# Substitutions in a minibinder against glycine cleavage system H protein

The target is bacterial glycine cleavage system H protein.

Target sequence: MNVPEGIKYTKEHEWCRKEEDGTVTIGITDHAQDALGDVVYVELPQVGEEYESGSELAEVESTKATAPVYSPVTGKVVAVNDQVESTPELVNRSPYDEGWLVRMEMSVPSQYSKLLTAESYRKHLEEEEEG

Starting binder: SPPRSPLEAFGRVSSAEFVELVSEYRRELLANPLALKALIRLYQAAQAGDRDFRLSEEELRLLEEVLRAMEARSPDDPVVRAARQALDEVRRQQ

A model of the two together, with the target as the first chain:
């Protein structure tokens, strides 16, 4: 499973990358897309909507499962990935790049530093596999 | 062995075939996302053998409209036929 360094993670298998302008980009991890199988639909929020950390931000539907995507941070949606709506397989093929889902402006920036590092997320994955 | 029900038959449609179906009719399905979600969840239920799966009256109506459009465009498509038969089985249980 690919777990890039330099970005943040949640135990619910979301990733969160802080951009140079201070916004965050959010998607699902390589582990999550692999577990879901072929993604066929993504339900994205509308720009301007506000979310609390931990609330359902989006929904990913695959051939075998439906999974909520929880917001890693509290903030306002500033962009959504229109390409994923038309080409949902991008979530499978490129989860950390073309398959991003939502961009947010954080209203509580300190929440970002509390997210998991790649190392901590890898430990989380190992603990889940061991049972 | 042959499928024991229309729902089971739809569940035997491969992931690749189902992805292709959704891709072929994506414009029609995205015009009404509730129909798309209903179709996906019907397929998930079919694969899982969930004979207690239910659709709301609105979901049934919207999915019916999309299936009629699919049938009009592709009357001989076996995946469309399997989806129709699965929907009809679910409707009968409700």
């Amino acid at each position: 499973m690919n777990v890039p360094e330099g970005i943040k993670y949640t135990k619910e298998h979301e990733w969160c990358r802080k951009e140079e302008d201070g916004t965050v980009t959010i998607g699902i991890t390589d582990h999550a897309q692999d577990a879901l199988g072929d993604v066929v639909y993504v339900e994205l929020p509308q720009v301007g909507e506000e979310y609390e950390s931990g609330s359902e931000l989006a929904e990913v539907e695959s051939t075998k499962a439906t999974a909520p995507v929880y917001s890693p941070v509290t903030g306002k949606v500033v962009a959504v990935n229109d390409q994923v709506e038309s080409t949902p397989e991008l979530v499978n093929r490129s989860p950390y790049d073309e398959g991003w889902l939502v961009r947010m402006e954080m209203s509580v920036p300190s929440q970002y530093s509390k997210l998991l590092t790649a190392e901590s997320y890898r430990k989380h994955l190992e603990e889940e596999e061991e049972g | 062995s042959p499928p024991r029900s229309p729902l089971e038959a739809f569940g035997r449609v491969s992931s690749a075939e189902f992805v292709e179906l959704v891709s072929e009719y994506r414009r029609e399905l995205l015009a009404n996302p509730l129909a798309l979600k209903a179709l996906i969840r019907l397929y998930q239920a079919a694969q899982a053998g969930d004979r207690d799966f239910r659709l709301s009256e609105e979901e049934l109506r919207l999915l019916e409209e999309v299936l009629r459009a699919m049938e009009a465009r592709s009357p001989d498509d076996p995946v469309v036929r399997a989806a129709r038969q699965a929907l009809d089985e679910v409707r009968r249980q409700q």

All structures and binding effects here were computed rather than measured.

## R41->M/Y43->R

Binder R41 formed salt bridges with target E59 and E61, and Y43 packed against target T63. After R41->M/Y43->R, the complex was predicted to be far less stable. No reliable pose emerged, possibly because methionine cannot pair with the glutamates.

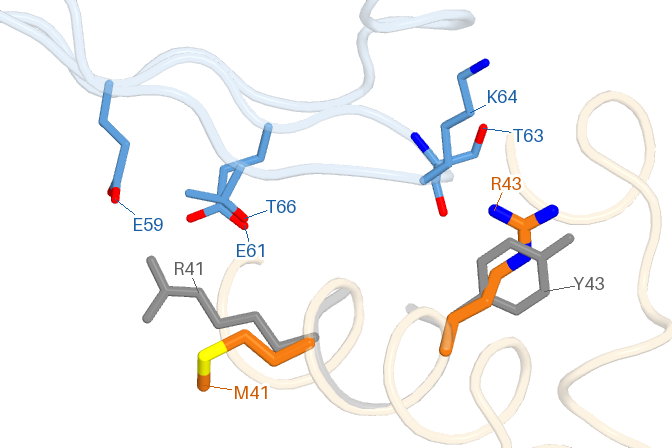
R41->M/Y43->R overlaid on the earlier pose near target E59, E61 and T63, with old side chains gray, new ones orange and target residues blue. Only one of the repeated predictions is pictured each time, with dashes for its possible hydrogen bonds; the text counts only contacts that most of the models share.

## P33->K/Q47->R

Binder P33 grazed target Y41, and Q47 hydrogen-bonded to the target's T63 backbone. With P33->K/Q47->R, the target was expected to find the binder a tighter partner, and this became the template. K33 lay against target Y41 and formed a salt bridge with E85, while R47 hydrogen-bonded to target T63 and touched K64. Both long, positive side chains plausibly suited this acidic target.

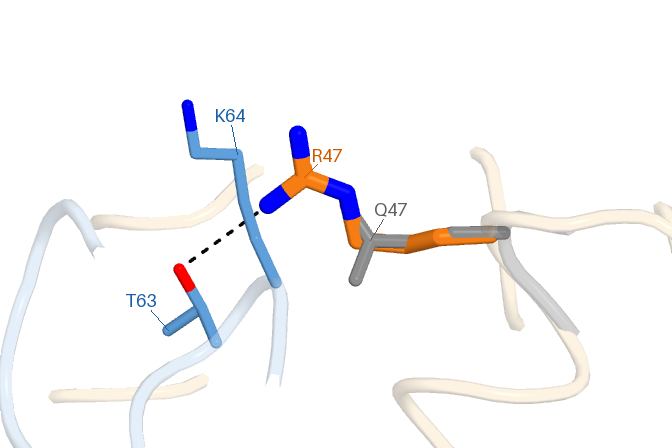
Q47->R beside target T63 and K64.

## R26->I/R47->Q

Binder R26 hydrogen-bonded to the backbone of target V40 and E85 and packed against S86 and P88; R47 engaged target T63 and K64. For predicted binding, R26->I/R47->Q was a large step backward. I26 only brushed target E85 and S86, while Q47 regained its original backbone bond. Isoleucine, short and unable to donate side-chain hydrogen bonds, was probably the greater cost.

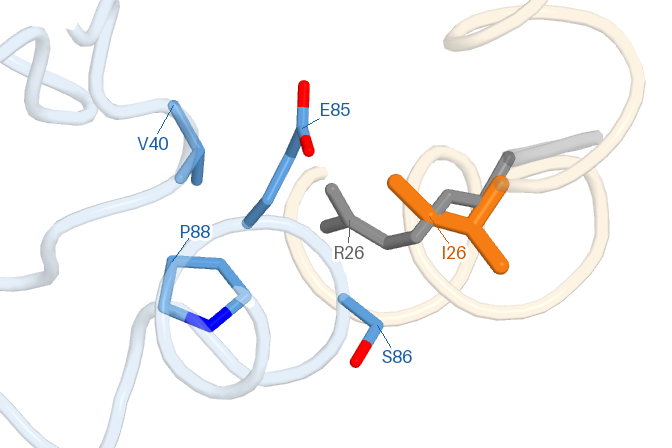
R26->I with target V40, E85, S86 and P88.

## R41->Y/Y43->H

This design replaced binder R41, paired with target E59 and E61, and Y43, resting on target T63. The template was predicted to remain by far the better binder. The design had no dependable pose; tyrosine can hydrogen-bond, but presumably could not replace arginine's charge.

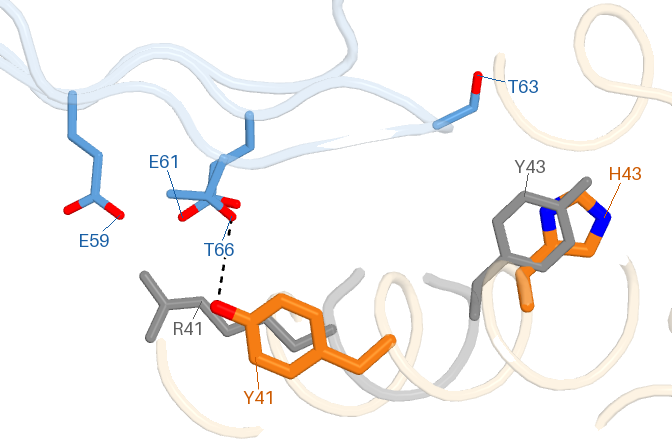
R41->Y/Y43->H near target E59, E61 and T63.

## V19->I/Q44->E

Binder V19 touched target D38 and V40, while Q44 hydrogen-bonded to target T66 and the backbone of S62 and A65. Following V19->I/Q44->E, the modelled complex was much less stable. Its pose was uncertain. Glutamate lacks glutamine's hydrogen-bond donor and adds charge near target E61, either of which may have hurt.

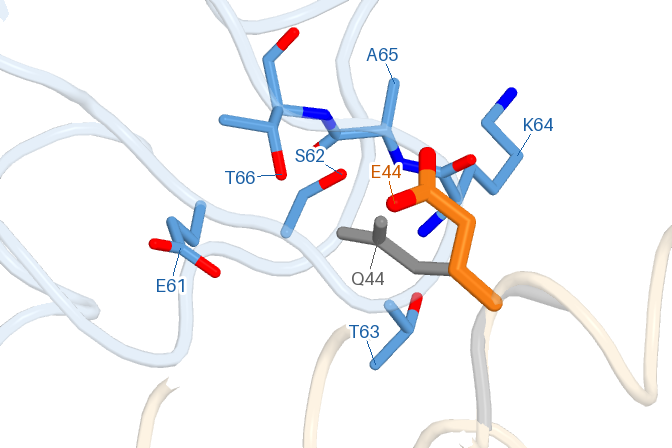
Q44->E overlaid on the earlier pose near target S62, A65 and T66.

## L30->Q/I40->R

Binder L30 packed against target Y41 and E85, and I40 against target V40, Y41 and E61. L30->Q/I40->R made a far looser predicted partner. No convincing pose was found, perhaps because two polar side chains now faced the target's hydrophobic V40/Y41 patch.

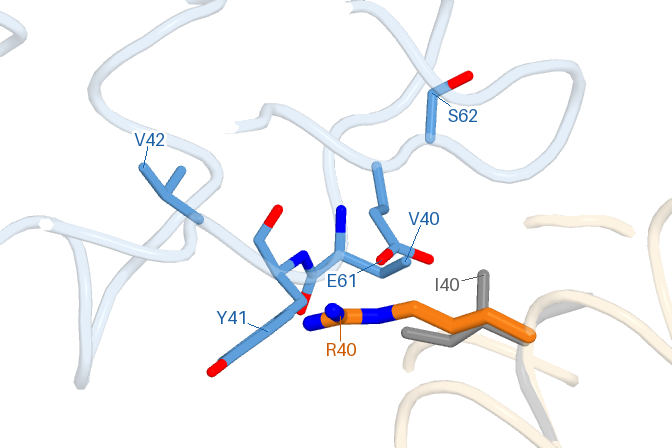
I40->R overlaid on the earlier pose near target V40, Y41 and E61.

## F18->S/L30->D

Binder F18 skimmed target V40 and T63, and L30 lay against target Y41 and E85. In computed binding, F18->S/L30->D fell well behind the template. The pose was unresolved. Aspartate could repel target E85, and serine might leave a gap in the binder's own packing.

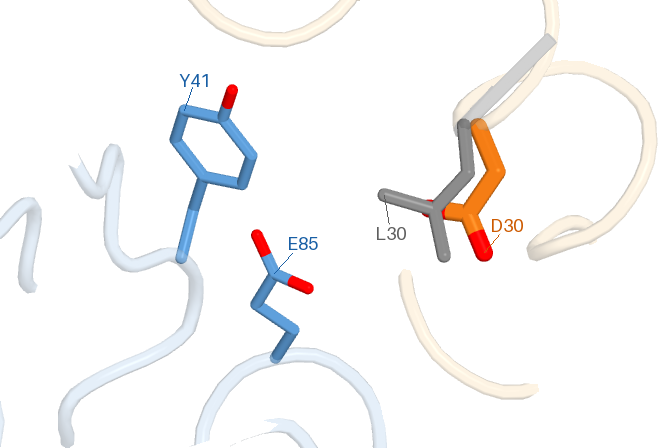
L30->D beside target Y41 and E85.

## S15->Y/K37->N

Binder S15 hydrogen-bonded to target D38 and T63; K37 lay on target Y41 and formed salt bridges with E43 and E59. The template was expected to outperform S15->Y/K37->N by a wide margin. No trustworthy pose resulted. Tyrosine may have crowded the serine's site, and asparagine cannot form salt bridges.

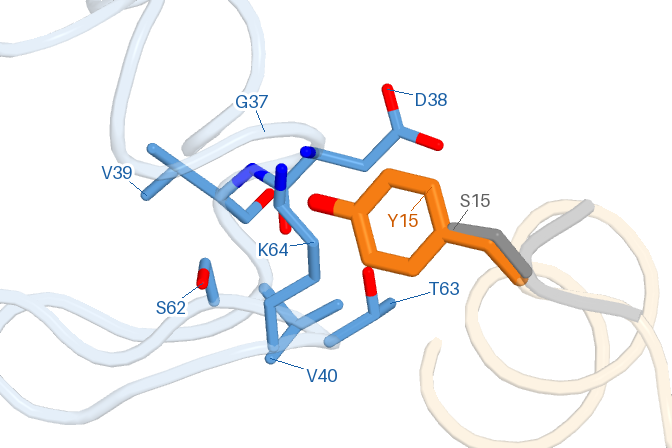
S15->Y overlaid on the earlier pose near target D38 and T63.

## R26->K/Q44->M

Binder R26 bonded to the backbone of target V40 and E85, and Q44 to target S62, A65 and T66. With R26->K/Q44->M, predicted stability dropped sharply. K26 kept only the E85 bond, and M44 merely packed against target T63 and K64. Binder K33 also lost its salt bridge. Retaining charge at 26 and length at 44 apparently could not make up for the missing hydrogen bonds.

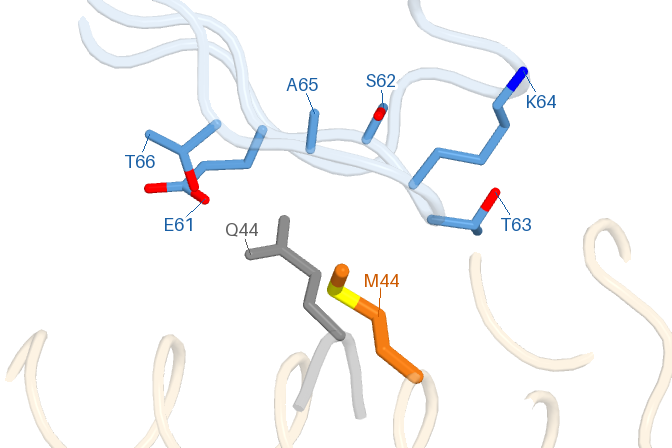
Q44->M beside target residues E61 through T66.

## L36->H/R47->L

Binder L36 packed against target Y41, and R47 contacted target T63 and K64. The target was predicted to find L36->H/R47->L a looser partner. H36 stayed on target Y41 and bonded to the V40 backbone, while L47 touched only target K64. Binder R26 gained a salt bridge with target E89 but lost its backbone bonds, suggesting that histidine competed with it for target V40.

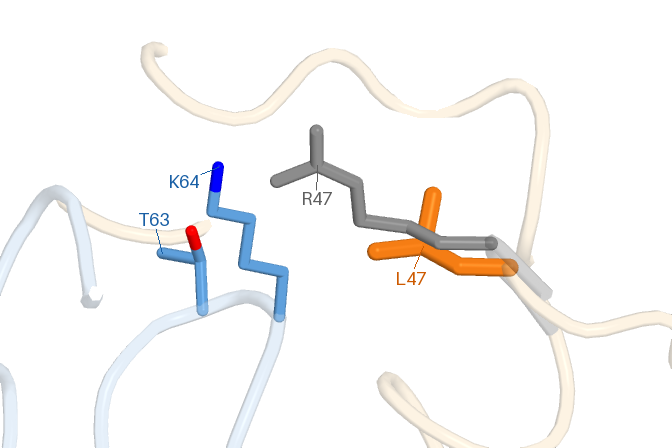
R47->L beside target T63 and K64.

## V19->H/R41->T

Binder V19 sat against target D38 and V40, and R41 bridged target E59 and E61. V19->H/R41->T was a major setback for predicted binding. H19 retained only the target V40 contact, and T41 scarcely reached target E61. The missing salt bridges probably mattered, though binder R26 also lost its bond to target E85.

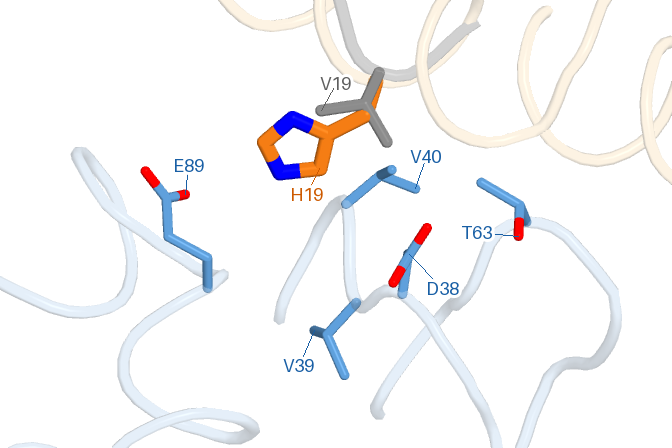
V19->H near target D38 and V40.

## K37->R/R47->E

Binder K37 paired with target E43 and E59, and R47 hydrogen-bonded to target T63. Against K37->R/R47->E, the template remained the better predicted binder. R37 still lay on target Y41 but paired with E59 and E61, the partners of binder R41. E47 made no lasting contact. Either competition between the arginines or the lost T63 bond could explain the decline.

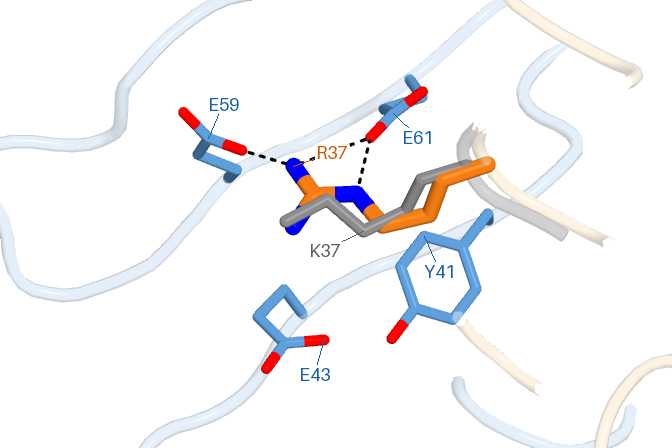
K37->R among target Y41, E43, E59 and E61.

## V19->A/R47->I

Binder V19 contacted target D38 and V40, and R47 contacted target T63 and K64. After V19->A/R47->I, the complex was computed to be much less stable. A19 hardly touched target V40, and I47 kept only target K64. Reduced packing and a missing hydrogen bond likely added up.

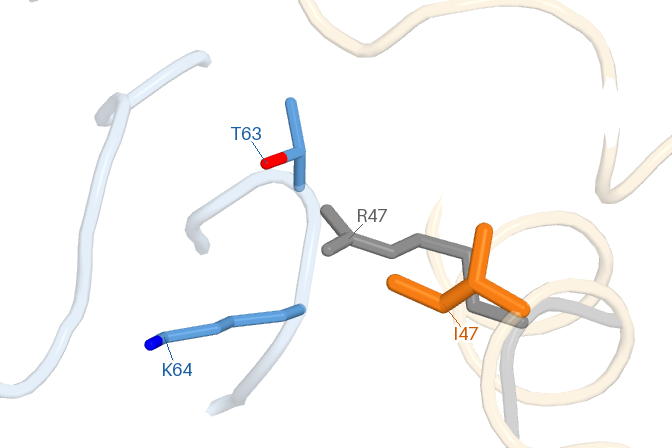
R47->I beside target T63 and K64.

## F18->R/I40->V

Binder F18 lightly touched target V40 and T63, while I40 covered target V40, Y41 and E61. F18->R/I40->V was expected to be a much looser partner. No pose was well supported. Valine removes just one carbon, so either that fit was exacting or the charge at 18 was disruptive.

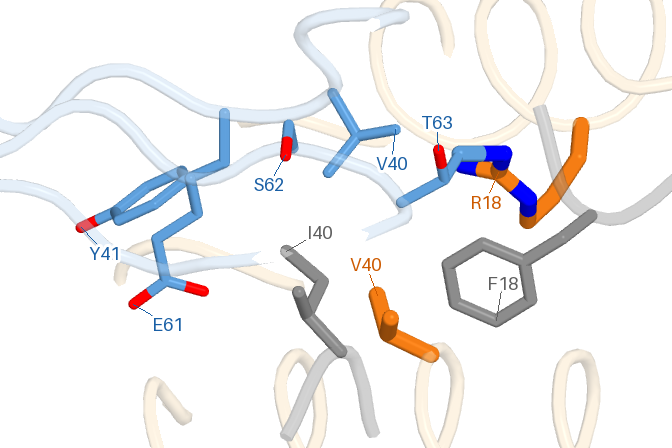
F18->R/I40->V near target V40, Y41, E61 and T63.

## K37->E/Y43->A

Binder K37 formed salt bridges with target E43 and E59, and Y43 rested on target T63. In predicted binding, K37->E/Y43->A lost a great deal of ground. The binder could not be placed reliably. Charge reversal probably turned attraction into repulsion, while alanine offered little packing surface.

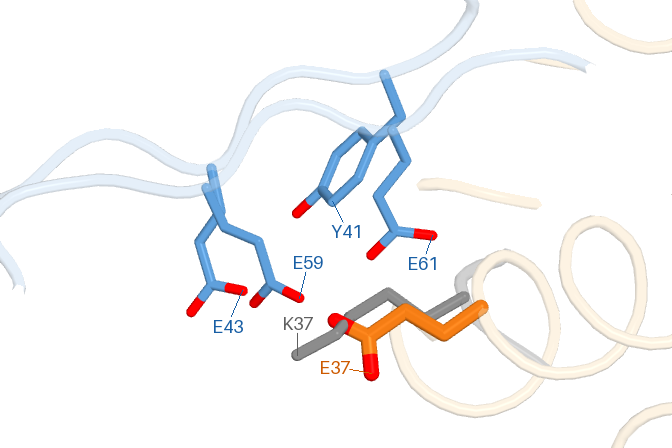
K37->E near target Y41, E43 and E59.

## S15->T/Y43->T

Binder S15 and Y43 both touched target T63, with S15 also bonding to target D38. The template was predicted to bind far better than S15->T/Y43->T. The pose was doubtful. Threonine keeps serine's hydroxyl, so its extra methyl or the loss of the ring at 43 may have been responsible.

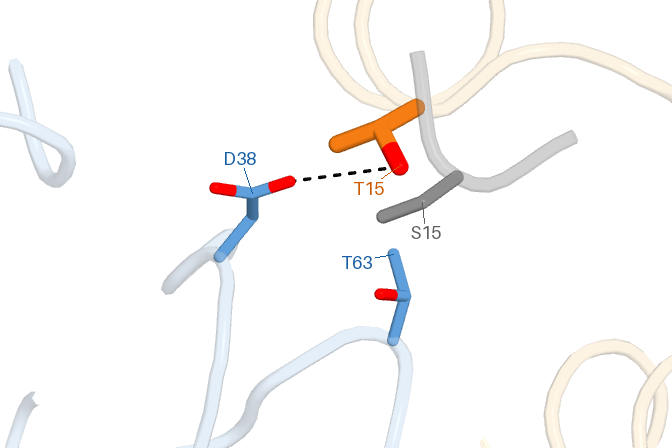
S15->T beside target D38 and T63.

## R41->E/Y43->Q

Binder R41 paired with target E59 and E61, and Y43 leaned on target T63. Following R41->E/Y43->Q, modelled stability was far lower. No credible pose formed, consistent with repulsion from the two target glutamates, although the tyrosine's contribution could not be separated.

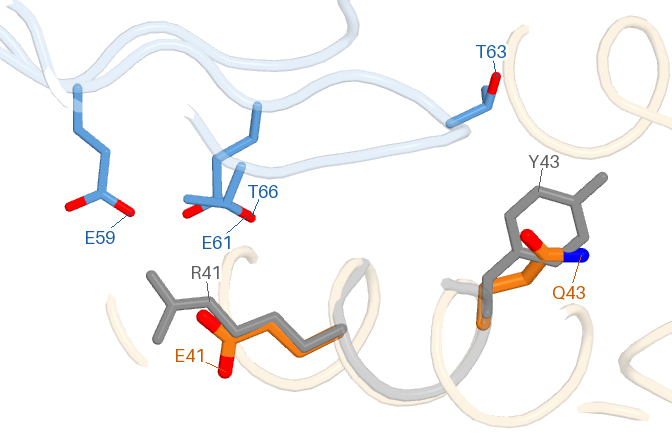
R41->E/Y43->Q near target E59, E61 and T63.

## Y25->H/L36->F

Binder Y25 had no persistent target contact, and L36 packed against target Y41. Y25->H/L36->F gave a tighter predicted partner and became the template. H25 made no steady contact either, while F36 stayed on target Y41. Binder K37 gained contact with target E61, and L30 left target Y41. Aromatic packing by F36 was a plausible cause, but an indirect effect of H25 could not be excluded.

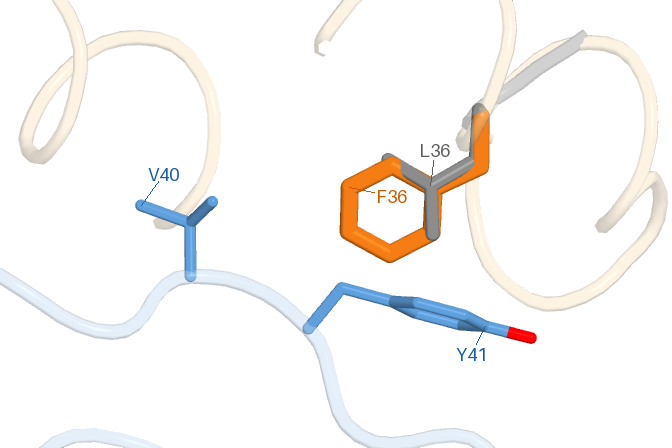
L36->F beside target V40 and Y41.

## I40->F/R47->L

Binder I40 packed against target V40, Y41 and E61, and R47 hydrogen-bonded to target T63. For predicted binding, I40->F/R47->L was a long step backward. No reliable pose remained. Phenylalanine may have been too bulky for this central site, and leucine could not keep the T63 bond.

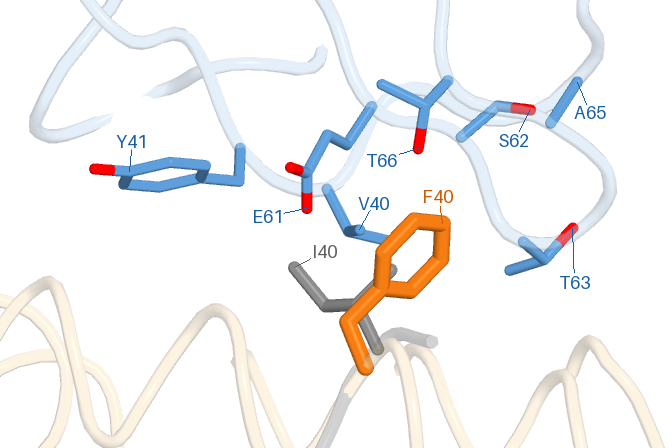
I40->F near target V40, Y41 and E61.

## What the target wants from a binder

The best design carried Y25->H/P33->K/L36->F/Q47->R and was predicted to bind far better than the starting binder, with a confidently modelled interface.

Best design: SPPRSPLEAFGRVSSAEFVELVSEHRRELLANKLAFKALIRLYQAARAGDRDFRLSEEELRLLEEVLRAMEARSPDDPVVRAARQALDEVRRQQ

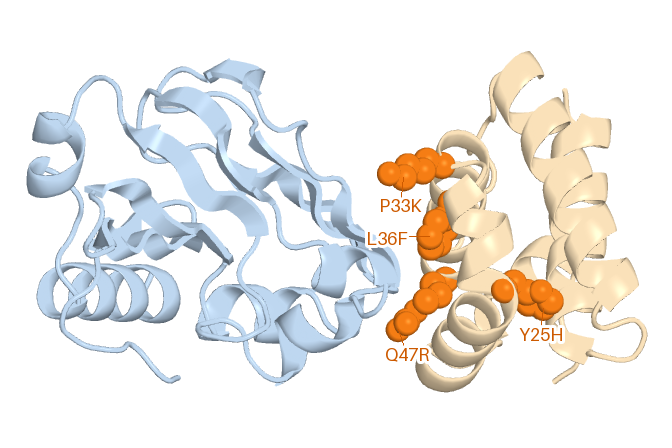
The whole final complex, with the target pale blue, the binder pale orange and side chains that differ from the start as orange spheres.

Substitutions came in pairs, so preferences at single positions are inferences. The predictions favored a hydrophobic center over target V40 and Y41, supplied by binder F18, F36 and I40, with V19 and L30 alongside. An aromatic ring appeared to suit position 36, whereas every design that replaced I40, whether with a smaller, larger or charged residue, fared much worse.

Around that center, the predictions favored positive side chains: binder K33 for target E85, K37 for target E43, and R41 for target E59 and E61. They also favored specific hydrogen bonding, from binder R26 to the target backbone at V40, E85 and S86, and from Q44 to target S62, A65 and T66. Target T63 was best served by a small S15, an aromatic Y43 and a hydrogen-bonding R47.

The predictions argued against acidic residues facing the target's glutamates, nonpolar replacements for hydrogen-bond donors, and assuming that lysine and arginine are interchangeable.